# Variants of a minibinder against a LysR substrate-binding domain

The target is a LysR substrate-binding domain-containing protein from Enterocloster.

Target sequence: MARFSLPGLLQYYQESHPGISFEITTSLSSQLCKRVERRELDLAFAFGDIPFKGVKYRFASEQAYLASVKPLDMSRLSSYPYITYFKDKYTQQLIENWWAEYYLTPFPRGLVVQHGDICREMILKGLGYSFFFVRGYMADHPQYVYPLHYKDGTPLLRNTWLLCPDEPENLRPEVQSFIRAALDYSRSQSSHT

Starting binder sequence: MSRPDPRKPNEIRIIVPPEILFGAIRRGDRYRYVYRNDNGNILRFPGIRIAPDEVRYDREFER

A model of the two together, with the target as the first chain:
């Protein structure tokens, strides 16, 4: 099953651009996108349509899913072990908004681990359930995946935005080239599914 | 024409949410390690990488 991740995009790009290197900084806070506005970094990826002085492209759209090895009675979801990981505020709010549509009980606290990768491994060991947006986390285990919808039937989607400090033609040639490749890569991952 | 610090013309500097790095660190266990892809090209993660034990929810890249 096809899945998207930044490493896949970088590998795709480097096959045709072997002289290019990347410096990657991670953050759970959207405030670091200000460094791109200030030209201290070249680009940002962010979840949600955040305020940003520059050009934004919708890079990906991924549906939330619940993951569990064990069958769950959704009417009693709060009674099962919940395992989660540190998420940005936007992503966390999406899940909590979905929960509030279906349940009167507060969103569960759960066991919090550091990374989604670790959380994924614990779910695969049958230790609980979690919510994910990254398609690749459970791509090899579709039988454990339960896609999430709002009550009106629309899918719970998280958009990933590519944030550029200016129009691509006004950026360094290697950055412009990367933006174009990233958008082409995104379309190739979206259109076949 | 002189600049205080020359930029590396072949290095692209990107900030991302950690989730988007799924599968990045095949040879290293942490986001702080340099990742080498199957073609032998080096993907550097030399910026402040927030490993689980080093995450500061209220501090961004203070290390």
């Amino acid at each position: 099953m096809a899945r998207f991740s930044l490493p896949g995009l970088l590998q795709y790009y480097q096959e045709s651009h072997p002289g290019i290197s990347f410096e990657i900084t991670t953050s759970l806070s959207s405030q670091l996108c200000k460094r791109v506005e200030r030209r201290e970094l070249d680009l940002a990826f962010a979840f949600g349509d955040i305020p940003f002085k520059g050009v934004k492209y919708r890079f990906a759209s991924e549906q939330a899913y619940l993951a569990s090895v064990k069958p769950l009675d959704m009417s009693r979801l709060s009674s099962y072990p919940y395992i989660t990981y540190f998420k940005d505020k936007y992503t966390q709010q999406l899940i909590e908004n979905w929960w509030a549509e279906y349940y009167l009980t507060p969103f569960p606290r759960g066991l919090v681990v550091q990374h989604g990768d670790i959380c994924r491994e614990m779910i695969l060991k049958g230790l609980g359930y979690s919510f994910f947006f990254v398609r690749g986390y459970m791509a090899d285990h579709p039988q454990y995946v339960y896609p999430l919808h709002y009550k009106d039937g629309t899918p719970l989607l998280r958009n990933t935005w590519l944030l550029c400090p200016d129009e691509p033609e006004n950026l360094r040639p290697e950055v412009q080239s990367f933006i174009r490749a990233a958008l082409d890569y995104s379309r190739s991952q979206s259109s076949h599914t | 024409m002189s600049r205080p610090d020359p930029r590396k013309p072949n290095e692209i500097r990107i900030i991302v949410p950690p989730e988007i790095l799924f599968g990045a660190i095949r040879r290293g266990d942490r986001y702080r390690y340099v990742y080498r892809n199957d073609n032998g090209n080096i993907l550097r993660f030399p910026g402040i990488r927030i490993a689980p034990d080093e995450v500061r929810y209220d501090r961004e890249f203070e290390r």

All structures and changes in binding described here are computed predictions, unconfirmed by measurement.

1. Problem: Does the Asp5Lys variant lose or gain affinity relative to the starting design? Solution: Neither, by prediction. This binder loop position makes no steady target contact with either charge, which may explain the tie. The starting design remains the running best.

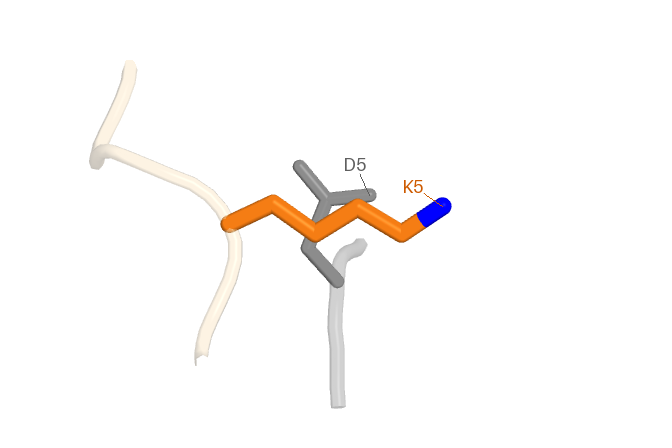
Asp5Lys, old side chain gray and new orange; target residues, blue in other close-ups, are too distant to draw. Throughout, dashed lines are the polar contacts of just the one model drawn; only those that persist from model to model count as bonds in the text.

2. Problem: Does Asp5Lys/Arg59Val leave the target bound more firmly? Solution: Yes, more firmly in the model. Arg59, in binder strand 5, has no steady contact, whereas Val59 rests against target Leu10 and Phe22 and pairs backbones with Phe22. The pose shifts, and Lys5 forms a salt bridge with target Glu23. Since Asp5Lys alone is neutral, the strand-favoring valine probably makes the difference. Both substitutions enter the running best.

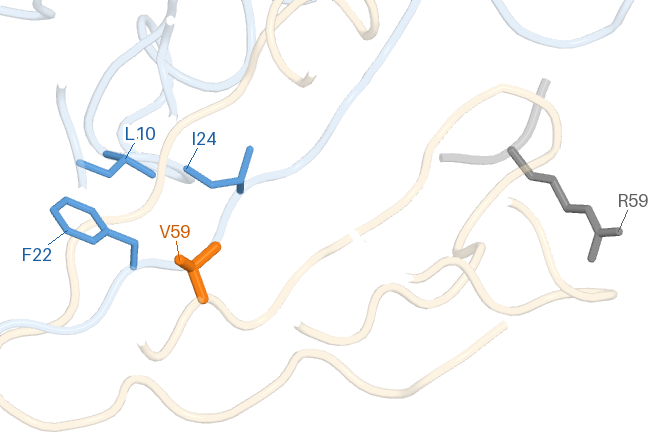
Arg59Val with target Leu10, Phe22 and Ile24, the old binder overlaid on the new pose.

3. Problem: Does Asp58Lys/Phe61His weaken or strengthen the binder's grip? Solution: It greatly weakens the predicted grip. In strand 5, Lys58 removes a like-charge pairing with target Glu23, but His61 loses the phenylalanine's packing against target Leu10, Gln14 and Phe22. Neither new residue holds a contact, and their effects cannot be separated. Both are dropped.

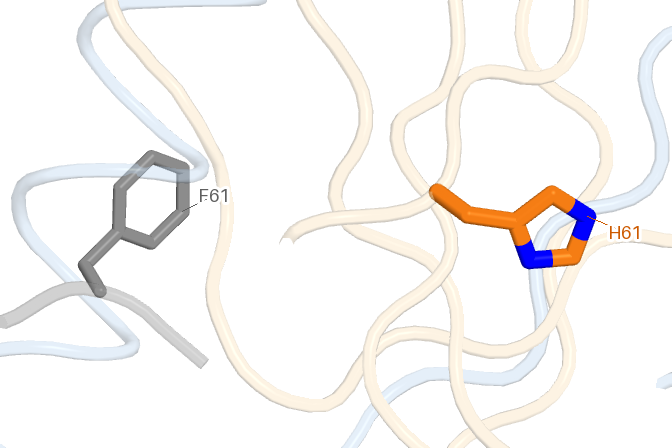
Phe61His, the old binder overlaid on the new pose.

4. Problem: Would Arg7Ile bind any differently from the running best? Solution: No, essentially no differently, as computed. This binder loop loses a salt bridge to target Asp42 but also escapes the like charge of target Arg172, so the effects may cancel. Arg7 stays.

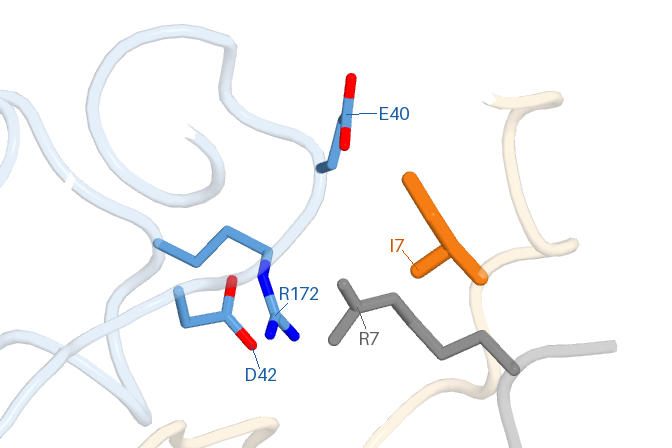
Arg7Ile with target Glu40, Asp42 and Arg172.

5. Problem: Does Asp53Val make a better binder? Solution: No, it is predicted to be far worse. The loop aspartate only grazes target residues Thr26 to Ser29. Valine instead meets target His115 in a shifted pose, and binder Ile14 loses target Ile24. The aspartate's own faint contacts do not explain so large a loss. Asp53 stays.

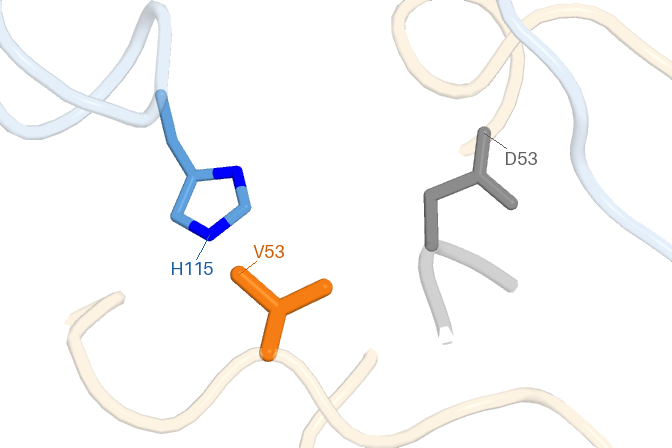
Asp53Val with target His115, the old binder overlaid on the new pose.

6. Problem: Which bin fits Val59His: stronger binder, weaker binder or no change? Solution: A much weaker binder, by prediction. Histidine loses both the packing against target Leu10 and Phe22 and the backbone pairing, and the pose shifts. This hydrophobic patch seems to prefer compact, nonpolar valine to either histidine or arginine. Val59 stays.

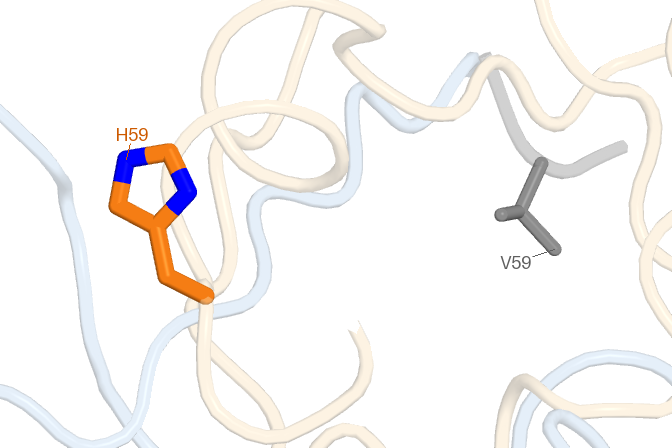
Val59His, the old binder overlaid on the new pose.

7. Problem: Does the Asn10Arg variant lose or gain affinity? Solution: It gains a great deal of predicted affinity. This loop residue keeps its backbone hydrogen bond with target Ser21 and stops touching target Ile20, while binder Glu54 gains a hydrogen bond to target Ser27. Arginine forms no salt bridge, and the contacts leave the size of the gain unexplained. Arg10 joins the running best.

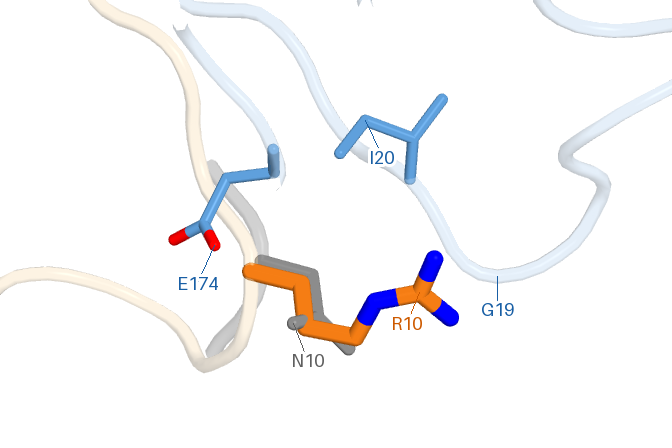
Asn10Arg with target Gly19, Ile20 and Glu174.

8. Problem: Does Ile42Tyr hold the target more firmly than the running best does? Solution: No, far less firmly in the model. In strand 4, isoleucine just brushes target Gln11, and tyrosine finds no steady partner. Binder Ile12, Ile15 and Val16 each lose some packing, so the larger ring may act indirectly. Ile42 stays.

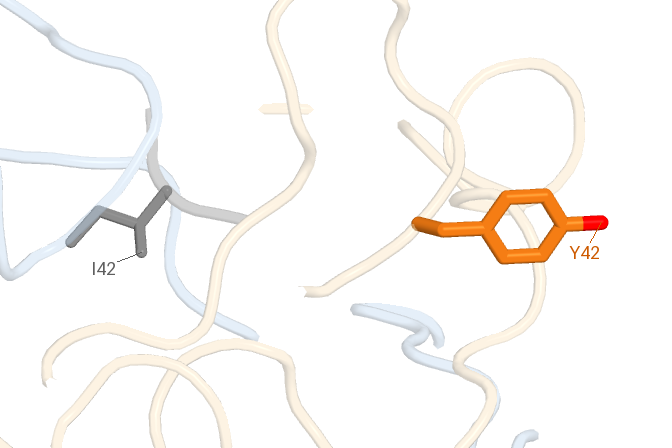
Ile42Tyr, the old binder overlaid on the new pose.

9. Problem: Does Ile15Trp weaken or strengthen the grip? Solution: It sharply weakens the computed grip. In strand 1, isoleucine nestles among target Thr25, Ser27, Leu32, Arg35, Leu41 and Ala44. Tryptophan keeps the backbone pairing and adds a hydrogen bond to the target Ser27 backbone, but the pose shifts and binder Lys5 loses its salt bridge. The site probably needs a particular shape, which new contacts cannot replace. Ile15 stays.

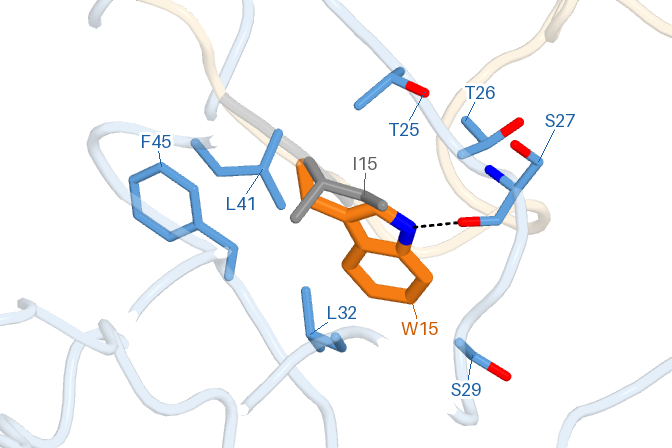
Ile15Trp with target residues including Thr25, Ser27, Leu32 and Leu41.

10. Problem: Would Ile15Leu/Glu54Asp bind any differently? Solution: Yes, far more weakly, by prediction. Leucine reaches target Cys33 but leaves Ser27 and Arg35. In strand 5, the shorter aspartate loses the hydrogen bond to target Ser27 and the salt bridge to target Arg35, and the pose shifts. Either conservative substitution could be responsible, and neither is kept.

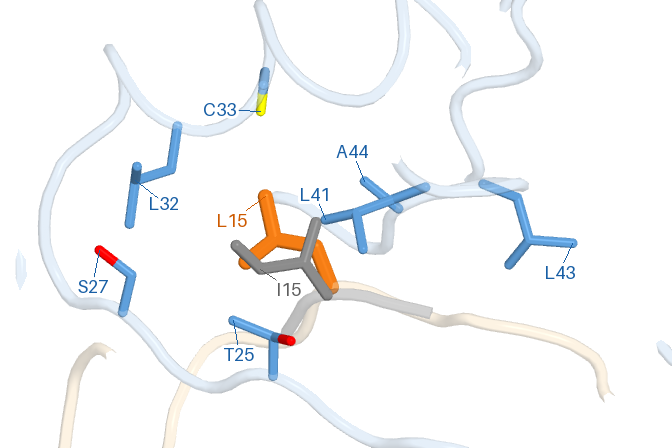
Ile15Leu with target residues including Thr25, Leu32, Cys33 and Leu41.

11. Problem: Does Leu43Asn make a better binder? Solution: No, a far worse one in the model. The binder's strand 4 leucine lies against target Pro7 and Gln11, and asparagine holds neither. A polar amide is probably a poor partner for the nonpolar proline ring. The leucine stays.

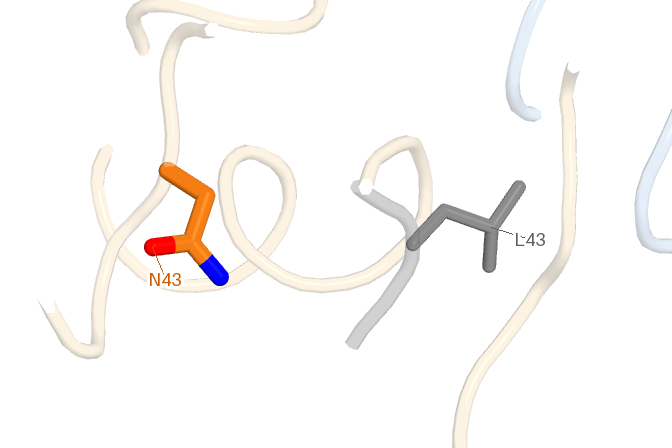
Leu43Asn, the old binder overlaid on the new pose.

12. Problem: Is Ile14Thr/Phe45Val a stronger binder, a weaker binder or unchanged? Solution: Much weaker, as computed. In strand 1, threonine adds a hydrogen bond to the target Leu43 backbone but gives up target Phe22, Phe45 and Phe178. In strand 4, valine loses the ring's contacts with target Pro7 and Leu10. Lost hydrophobic packing at either site could be the cause, and both substitutions are dropped.

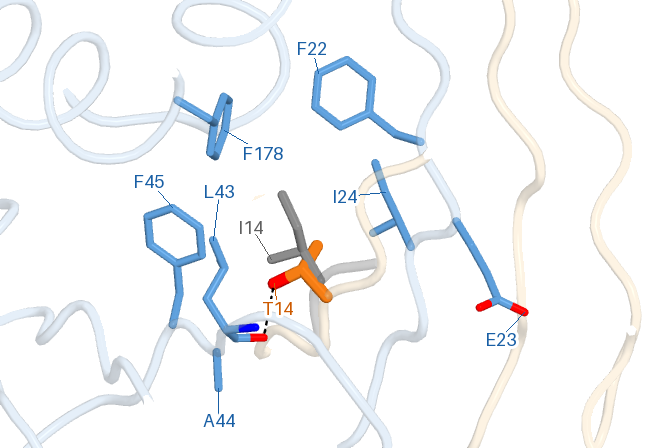
Ile14Thr with target residues including Phe22, Ile24, Leu43, Phe45 and Phe178.

13. Problem: Does the Asp53Gln variant lose or gain affinity? Solution: It loses much predicted affinity. Glutamine only skims target Thr26, the pose shifts, and binder Lys5 loses its salt bridge. Since valine also fares badly, aspartate may help shape this loop, though the contacts do not establish that. Asp53 stays.

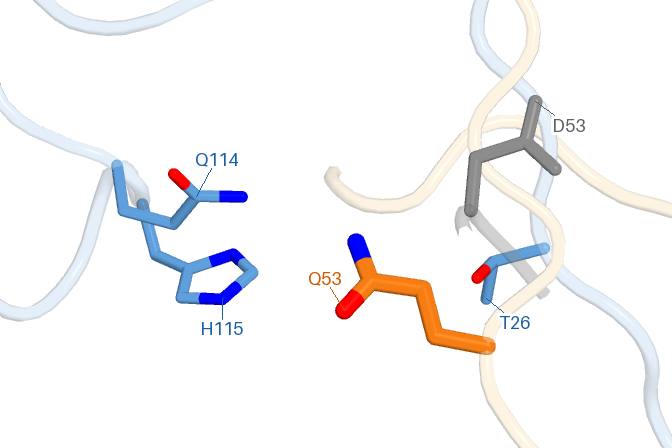
Asp53Gln with target Thr26, Gln114 and His115, the old binder overlaid on the new pose.

14. Problem: Does Lys8Ser leave the target bound more firmly? Solution: No, about as firmly in the model. The loop lysine hardly reaches target Ser21, and serine makes no steady contact, so little seems to be at stake. Lys8 stays.

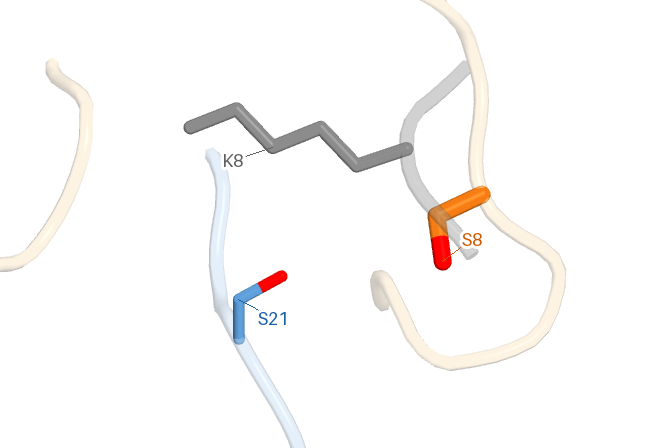
Lys8Ser with target Ser21.

15. Problem: Does Tyr35Trp weaken or strengthen the grip? Solution: It strengthens the predicted grip. In strand 3, tyrosine covers target Pro7 and Gly8, and tryptophan extends along that helix to Gln11. The broader ring plausibly outweighs binder Asn37 losing its hydrogen bond to the same glutamine. Trp35 joins the running best.

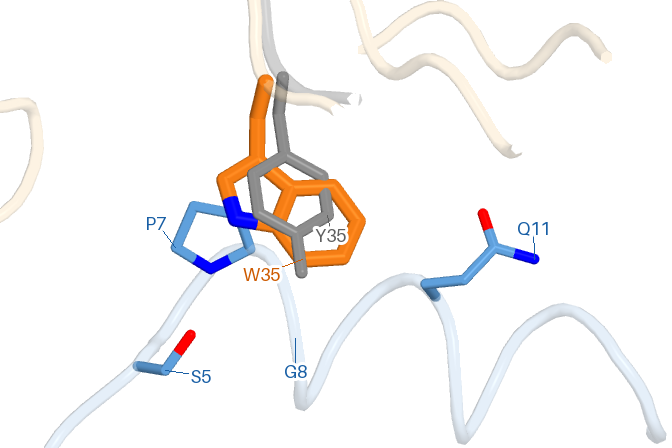
Tyr35Trp with target Ser5, Pro7, Gly8 and Gln11.

16. Problem: Would Phe45Tyr bind any differently from the running best? Solution: Yes, far more weakly, as computed. The binder's phenylalanine sits against target Pro7 and Leu10, and tyrosine, like valine earlier, holds neither. This nonpolar spot may demand a close fit that an added hydroxyl spoils. The phenylalanine stays.

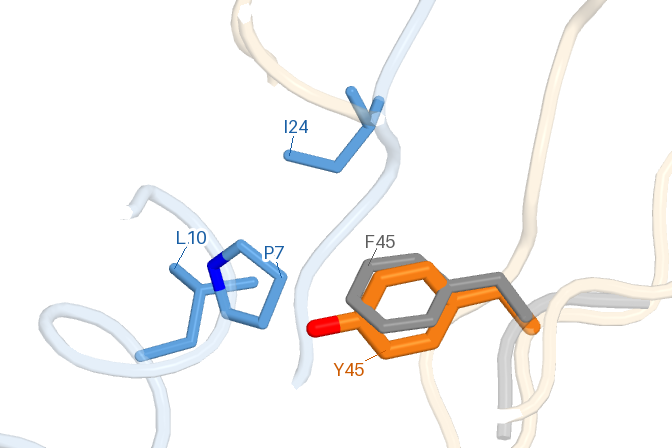
Phe45Tyr with target Pro7, Leu10 and Ile24.

The best design in this series carries Asp5Lys/Asn10Arg/Tyr35Trp/Arg59Val. It is predicted to bind far better than the start, with a confidently modelled interface.

Final binder sequence: MSRPKPRKPREIRIIVPPEILFGAIRRGDRYRYVWRNDNGNILRFPGIRIAPDEVRYDVEFER

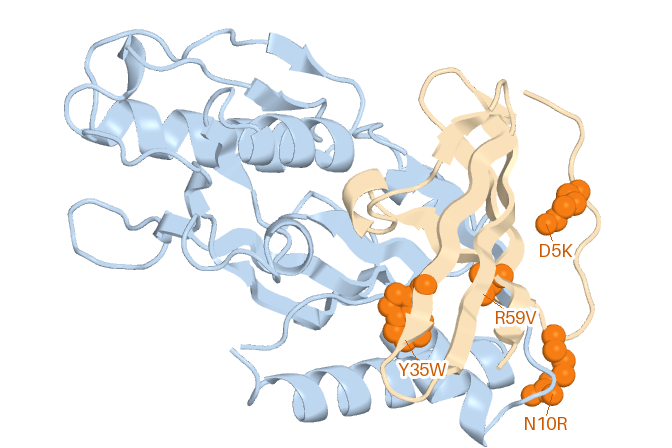
The final complex, target pale blue and binder pale orange, with side chains that differ from the start as orange spheres.

The predictions favor a binder that pairs backbones with the target's strands. Binder strand 1 runs along target Ser21 to Ser27 and Asp42 to Phe45, presenting the branched hydrophobic residues Ile12, Ile14, Ile15 and Val16. Binder strand 5 pairs with target Phe22, Ile24 and Thr26, and does best with valine among the residues tried at position 59. Against the target helix from Pro7 to Gln14, the favored binder side chains are nonpolar or aromatic: Trp35, Leu43, Phe45 and Phe61.

The predictions also favor binder Arg10 and Asp53, for reasons the contacts leave open. Binder Glu54 reaches target Arg35 with its long acidic side chain, although it, like binder Ile14 and Phe61, is tested only in a double substitution. Binder positions 7 and 8 tolerate the changes tried. The models argue against extra bulk at binder positions 15 and 42, added polarity at 43, 45 and 59, and assuming that a residue with little target contact is free to change.